The target was a type II toxin-antitoxin system HicB family antitoxin from Euryarchaeota.

Target sequence, possibly a single domain: MPEVLLNLKIEKLEEGGYLATSEELQGLVAQGRTIAETLEIAQDVARKLIESYQEHGDPLPFDLSETEANTKYSVKIPVGVV

Starting binder sequence: SELDELLDELEKKGIISKKFKKKVKEEFKELVKILKKIGGGDEDKAVKYARDILRASLDITVEYLERR

The two are predicted to dock like this:
Amino acid sequence: MPEVLLNLKIEKLEEGGYLATSEELQGLVAQGRTIAETLEIAQDVARKLIESYQEHGDPLPFDLSETEANTKYSVKIPVGVV
Amino acid sequence: SELDELLDELEKKGIISKKFKKKVKEEFKELVKILKKIGGGDEDKAVKYARDILRASLDITVEYLERR
Repeated sequence: MPEVLLNLKIEKLEEGGYLATSEELQGLVAQGRTIAETLEIAQDVARKLIESYQEHGDPLPFDLSETEANTKYSVKIPVGVV
Repeated sequence: SELDELLDELEKKGIISKKFKKKVKEEFKELVKILKKIGGGDEDKAVKYARDILRASLDITVEYLERR
């Protein structure tokens, strides 16, 4: 199964928790208690939204690309430390 | 609307944040504009579709938050 990459904007909320949105995938809005949980939620939301757009036969309002061979991807990951 | 009422209830219960609710409402307005343009100006259809999209986002978020 091919993967697509989405750029997420994650905002730490003053009251705690994190809000994720995407300029590339209109309708993606997720909230979680940690960045890691927020990423999990955002992945599930994105998958559902892409499926919904595809089921309706609508053009995606954004350009999503599969990963490319011989390409290096740089990411930050959340790490829980005690 | 039914989405607005649900969002208000979830925020009151402390399940979702005020900022999440605000962002869902903002995304709804933007989705209606986009979907109306794609659907040939049919606002009622665009509203229903946008509501379904954002309800999916909301349901998934709430499911995670209520499990813990």

Every structure and outcome below reflects how a computational model saw the interface, and none was measured in a laboratory.

## Candidate 1: Thr61Phe

Replacing the binder's Thr61 with phenylalanine was predicted to be harmful. The threonine, in helix 3, had rested against target Gln31, whereas the new binder could not be placed reliably on the target. The site may have lacked room for a ring. The starting design remained the parent sequence, the best so far and the basis for the next candidate.

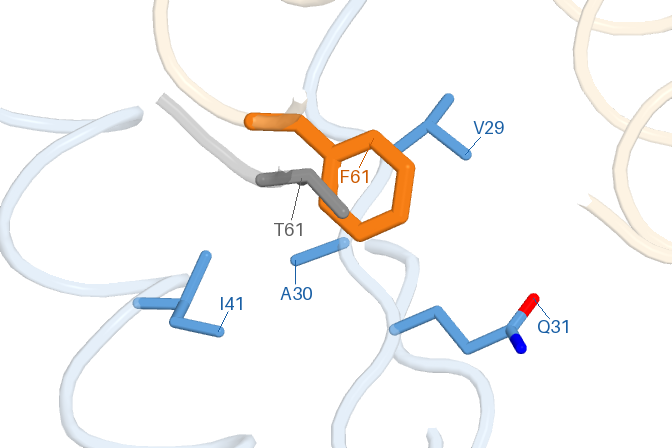
Thr61Phe, with the old side chain in gray, the new one in orange, and target Val29, Ala30, Gln31 and Ile41 in blue. Dashes in these pictures mark polar contacts in a single prediction; the text counts only contacts that most of the models share.

## Candidate 2: Ile38Arg

With Ile38Arg, in helix 2, computed binding went up greatly, and this candidate became the parent sequence. Isoleucine had grazed target Asp58 and Pro59, and arginine only grazed Pro59 and Pro61, so the local contacts did not explain the gain. Elsewhere, binder Ser57 gained contact with target Val29 and a hydrogen bond to its backbone, which may have contributed.

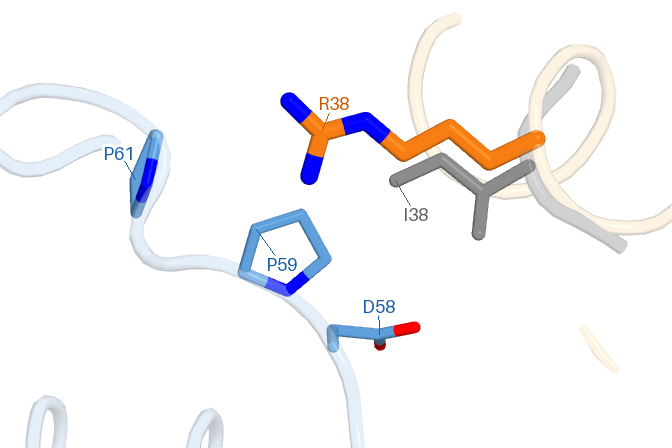
Ile38Arg beside target Asp58, Pro59 and Pro61.

## Candidate 3: Phe20Leu, Ala56Asp, Tyr64Phe and Leu65Phe

Together, Phe20Leu, Ala56Asp, Tyr64Phe and Leu65Phe ranked far lower than the parent sequence. Leu20 lost the phenylalanine's contact with target Ala30, Phe64 lost the tyrosine's hydrogen bonds to target Arg33 and Asp44, and Phe65 lost the leucine's contact with target Gln31. Asp56 moved closer to target Lys48, but no replacement could be judged separately.

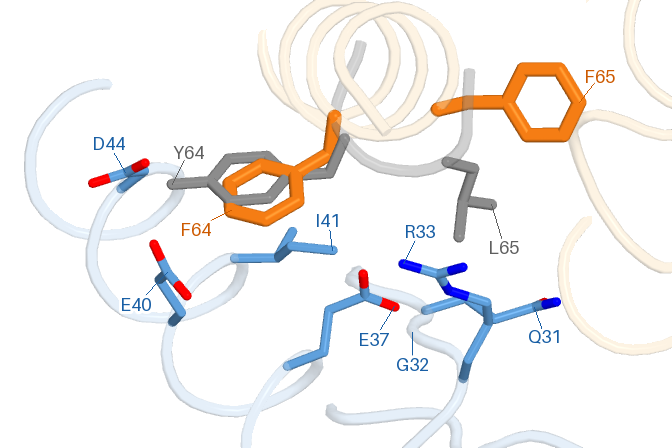
Tyr64Phe and Leu65Phe near target Gln31, Arg33, Glu40, Ile41 and Asp44.

## Candidate 4: Thr61Val

Thr61Val lowered computed binding. Valine, similar in size to threonine but without its hydroxyl, touched target Ala30 instead of Gln31. Binder Ser57 also lost its hydrogen bonds to the target backbone, and binder Ile53 left target Tyr53, suggesting that helix 3 had shifted in this sequence.

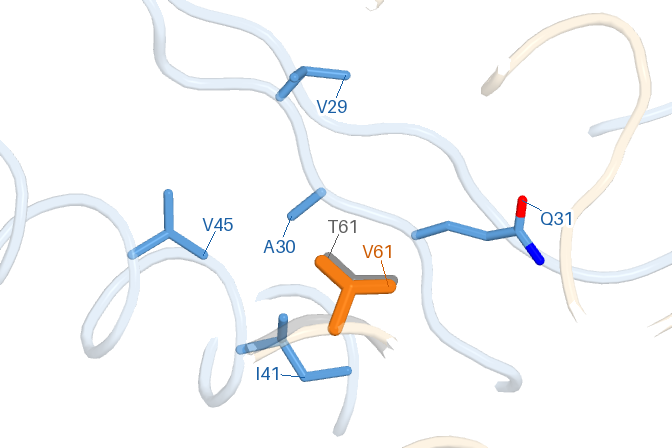
Thr61Val among target Val29, Ala30, Gln31, Ile41 and Val45.

## Candidate 5: Leu35Phe

The Leu35Phe candidate ranked lower. In helix 2, leucine had made no persistent contact with the target, while phenylalanine reached target Tyr53. Binder Ser57 lost its hold on target Val29, however, so the added bulk may have disturbed the neighbouring fit.

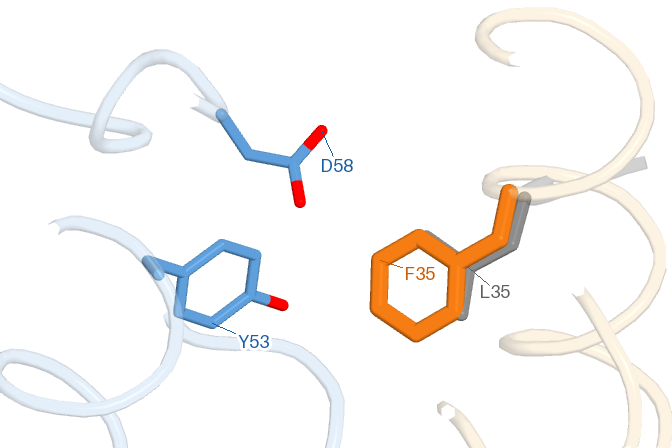
Leu35Phe beside target Tyr53 and Asp58.

## Candidate 6: Phe20His, Lys23Tyr, Ile34Tyr and Ile60Arg

Combining Phe20His, Lys23Tyr, Ile34Tyr and Ile60Arg was predicted to be very harmful. His20 hydrogen-bonded to target Gln31 but lost Ala30, Tyr23 lost target Val29, and Tyr34 exchanged target Gln26 for Pro61. Arg60 formed a salt bridge with target Asp44, while binder Glu27 lost its hydrogen bond to target Gln26. The new polar contacts apparently did not offset the losses.

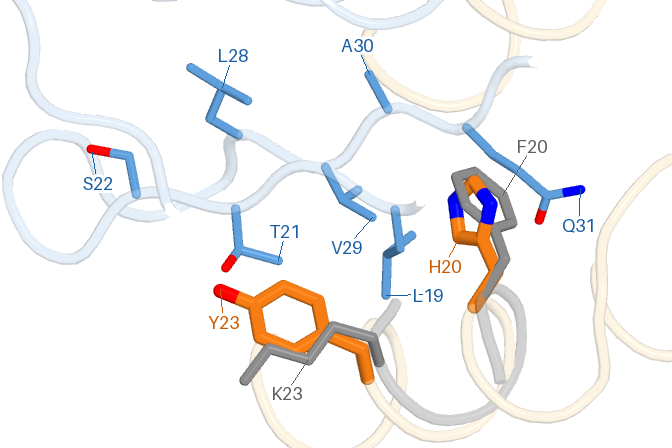
Phe20His and Lys23Tyr over target Leu19, Thr21, Val29, Ala30 and Gln31.

## Candidate 7: Phe20Asn

Computed binding went down sharply with Phe20Asn. From helix 2, the phenylalanine ring had covered target Leu19, Val29, Ala30 and Gln31. Asparagine instead touched Leu13 and hydrogen-bonded to Gln31, while binder Ser17 lost its own bonds to Gln31. A small polar side chain was probably a poor cover for this largely hydrophobic surface.

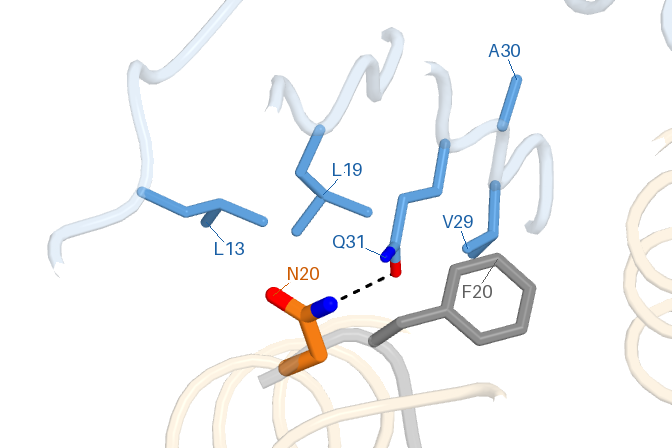
Phe20Asn with target Leu13, Leu19, Val29, Ala30 and Gln31.

## Candidate 8: Leu31Ile

Leu31Ile was predicted to be harmful. Both isomers lay against target Gln26, so the direct contact offered no explanation. Binder Ser57 lost its hydrogen bonds to the backbone of target Gly27 and Val29, perhaps because the differently branched side chain altered how the binder's helices sat.

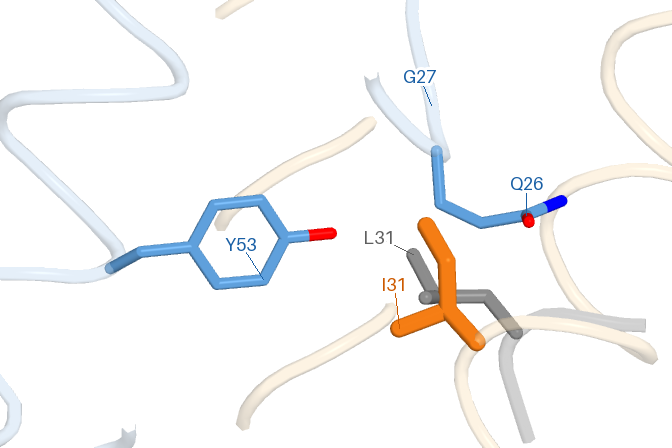
Leu31Ile near target Gln26, Gly27 and Tyr53.

## Candidate 9: Ile34Ala, Leu54Trp, Ile60Val and Thr61Arg

A candidate carrying Ile34Ala, Leu54Trp, Ile60Val and Thr61Arg ranked far lower, and no reliable binding arrangement emerged. It shortened the side chains facing target Gln26 (position 34) and Asp44, Val45 and Lys48 (position 60), and enlarged those near Gly27 (position 54) and Gln31 (position 61). Lost packing or crowding could each have been responsible.

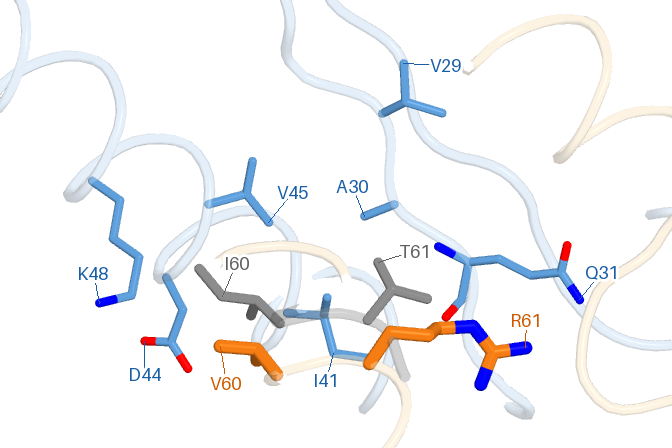
Ile60Val and Thr61Arg near target Gln31, Ile41, Asp44, Val45 and Lys48.

## Candidate 10: Arg68Trp

Arg68Trp was predicted to be harmless but no improvement, and was not retained. The C-terminal arginine had no lasting target contact, and tryptophan only brushed target Arg33 and Glu37, consistent with a position at the edge of the interface.

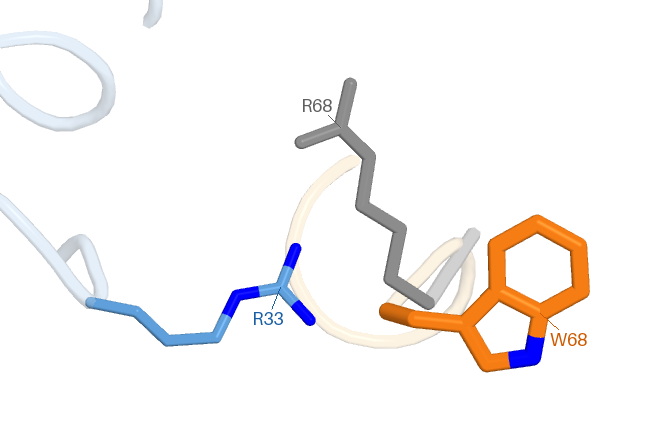
Arg68Trp beside target Arg33.

## Candidate 11: Tyr64Phe

On its own, Tyr64Phe brought computed binding down steeply. The ring, in helix 3, still lay against target Glu40, Ile41 and Asp44, and the backbone hydrogen bond to Arg33 survived. The hydrogen bond to Asp44 disappeared with the hydroxyl, suggesting that it was an important anchor, although binder Ser57 also lost target Val29.

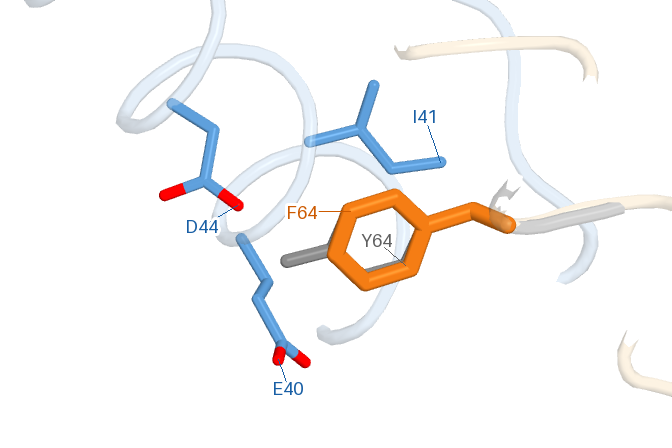
Tyr64Phe against target Glu40, Ile41 and Asp44.

## Candidate 12: Leu31Asp

Leu31Asp ranked far below the parent sequence. Aspartate kept the leucine's contact with target Gln26 and added a hydrogen bond to it, while binder Ser57 no longer rested on target Val29. The cost of partly burying a charge may have outweighed the new bond.

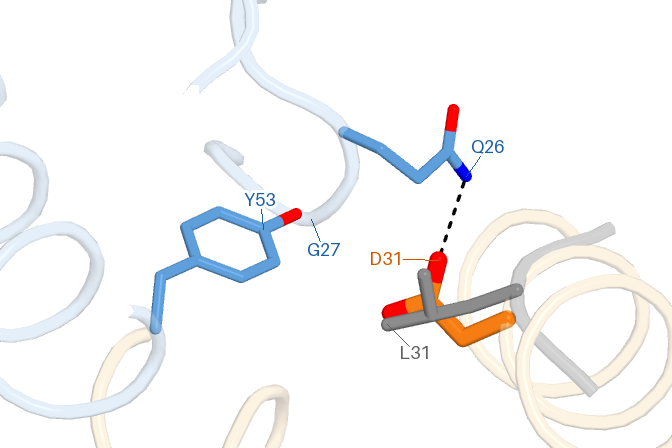
Leu31Asp near target Gln26, Gly27 and Tyr53.

## Candidate 13: Phe20Asp

Phe20Asp was predicted to do great harm. Aspartate hydrogen-bonded to target Gln31, but gave up the ring's hydrophobic contacts and brought a negative charge close to target Glu15. Binder Ser17 again lost its bonds to Gln31. Since neutral asparagine had also fared badly, lost packing was probably the main cause, with repulsion a possible addition.

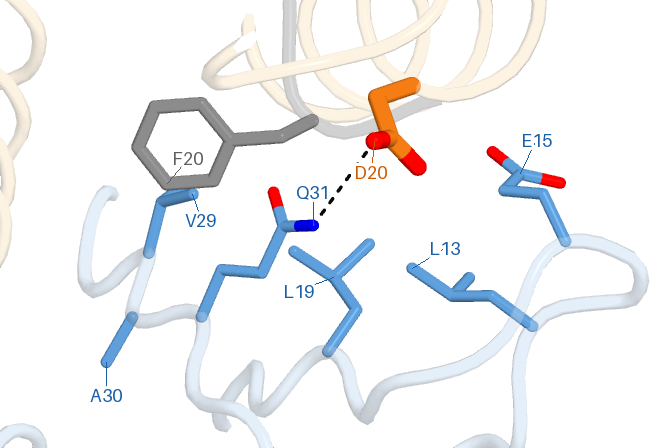
Phe20Asp with target Glu15, Leu19, Val29, Ala30 and Gln31.

## Candidate 14: Ser57Gly

Computed binding fell with Ser57Gly. Serine had touched target Val29 and hydrogen-bonded to the backbone of Gly27 and Val29, whereas glycine made only a marginal contact with Val45. Besides removing these interactions, the flexible glycine may have loosened helix 3.

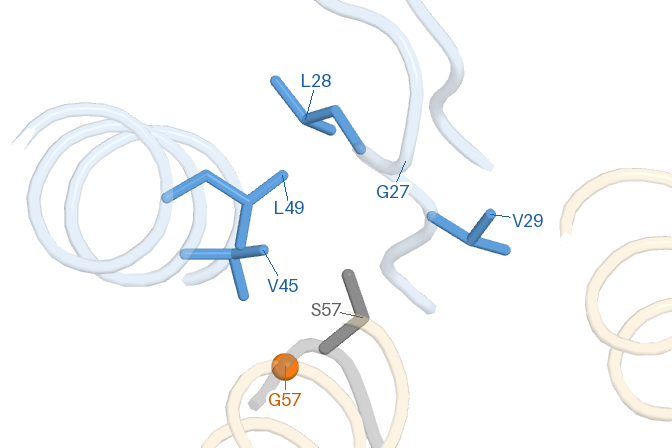
Ser57Gly near target Gly27, Val29 and Val45.

## Candidate 15: Leu31Ile, Tyr49Phe, Thr61Val and Arg68Gln

With Leu31Ile, Tyr49Phe, Thr61Val and Arg68Gln together, computed binding went up, and all four passed into the new parent sequence alongside Arg38. In helix 3, Tyr49 had touched target His56 and hydrogen-bonded to Asp58, whereas Phe49 nestled against Ser52, Tyr53 and His56. Val61 moved to the hydrophobic target Ile41, Ile31 stayed on Gln26, and Gln68 grazed Arg33. Binder Ile15 and Arg38 gained hydrogen bonds involving target Gln31 and Pro59, respectively.

Leu31Ile and Thr61Val had each ranked lower alone, so their effects appeared to depend on context. Phe49 was a plausible contributor but was never isolated. Binder Ser57 lost its hydrogen bonds to the target here too, indicating that a better ranking did not require them.

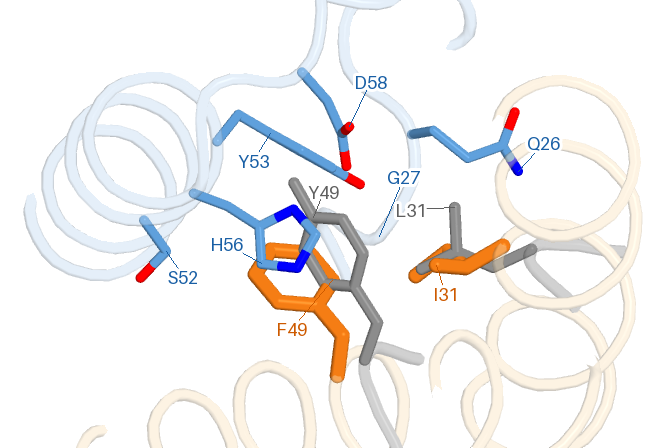
Tyr49Phe and Leu31Ile with target Gln26, Gly27, Ser52, Tyr53, His56 and Asp58.

## Candidate 16: Ala56Gly

Ala56Gly left computed binding essentially unchanged and was not kept. The alanine's contact with target Lys48 vanished, while binder Arg38 gained a hydrogen bond to the backbone of target Leu60. The methyl group probably contributed little.

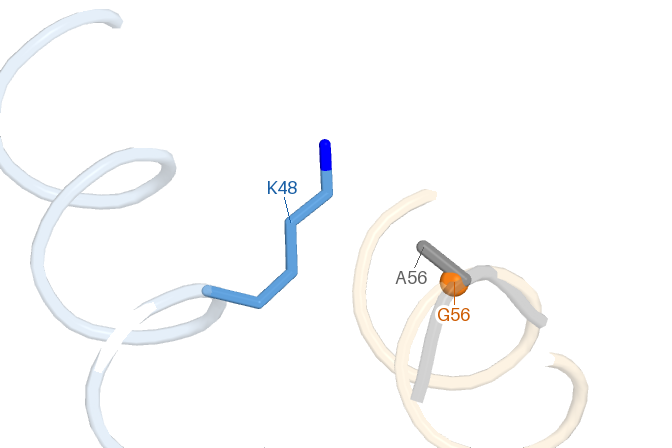
Ala56Gly beside target Lys48.

## Candidate 17: Glu27Lys

The charge reversal Glu27Lys, in helix 2, ranked far lower. Glutamate had hydrogen-bonded to target Gln26 and the backbone of Gly27. Lysine lay against Gln26 and Val29 but made neither bond, presumably because its amine could not replace a carboxylate as an acceptor. Binder Val61 also slipped from target Ile41 to Ala30.

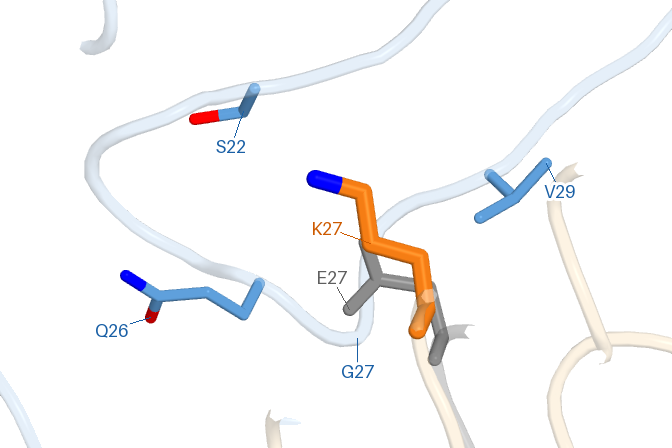
Glu27Lys near target Gln26, Gly27 and Val29.

## Candidate 18: Lys19Glu, Lys37Asp, Ile60Glu and Tyr64Phe

Under Lys19Glu, Lys37Asp, Ile60Glu and Tyr64Phe, computed binding dropped substantially. Glu19 lost the lysine's salt bridge with target Glu11 and approached Glu14, while Glu60 lost target Val45 and sat near Asp44, so both faced like charges. Position 37 stayed out of contact. Phe64 again lacked the bond to Asp44, and its earlier showing alone left the acidic replacements' share uncertain.

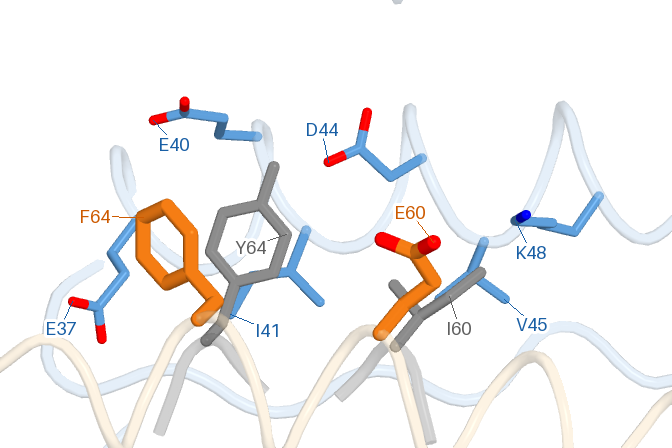
Tyr64Phe and Ile60Glu with target Glu37, Glu40, Ile41, Asp44, Val45 and Lys48.

## The final design and the target's preferences

Candidate 15 was the best overall, carrying Leu31Ile, Ile38Arg, Tyr49Phe, Thr61Val and Arg68Gln. It ranked far higher than the starting design, with a confidently predicted interface.

Final binder sequence: SELDELLDELEKKGIISKKFKKKVKEEFKEIVKILKKRGGGDEDKAVKFARDILRASLDIVVEYLERQ

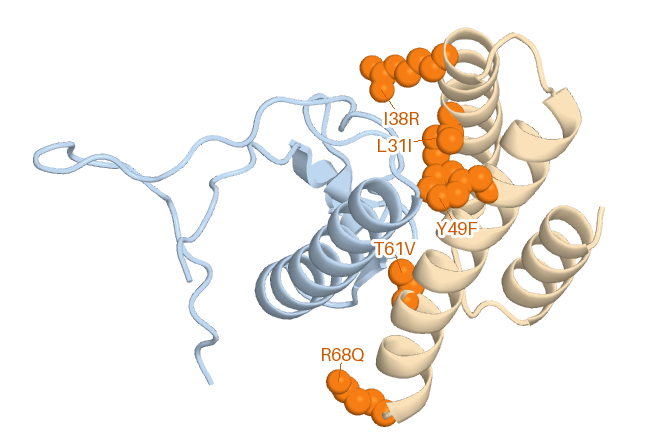
The final complex, with the target in pale blue, the binder in pale orange, and side chains that differ from the start as orange spheres.

The predictions favored three anchors on the binder: a large hydrophobic ring at position 20 over target Leu19, Val29, Ala30 and Gln31; glutamate at 27, bonding to target Gln26 and Gly27; and tyrosine at 64, with its hydroxyl available to target Asp44. They also favored arginine over isoleucine at 38, for unclear reasons, and serine over glycine at 57.

Less directly, they supported hydrophobic side chains at binder positions 31, 49 and 60, a compact one at 61, and Ser17 and Lys19 paired with target Gln31 and Glu11. Positions 56 and 68 appeared tolerant. The predictions disfavored small polar residues at 20, aspartate at 31, lysine at 27, added bulk at 35 or 61 and, more tentatively, acidic groups facing the target's own carboxylates.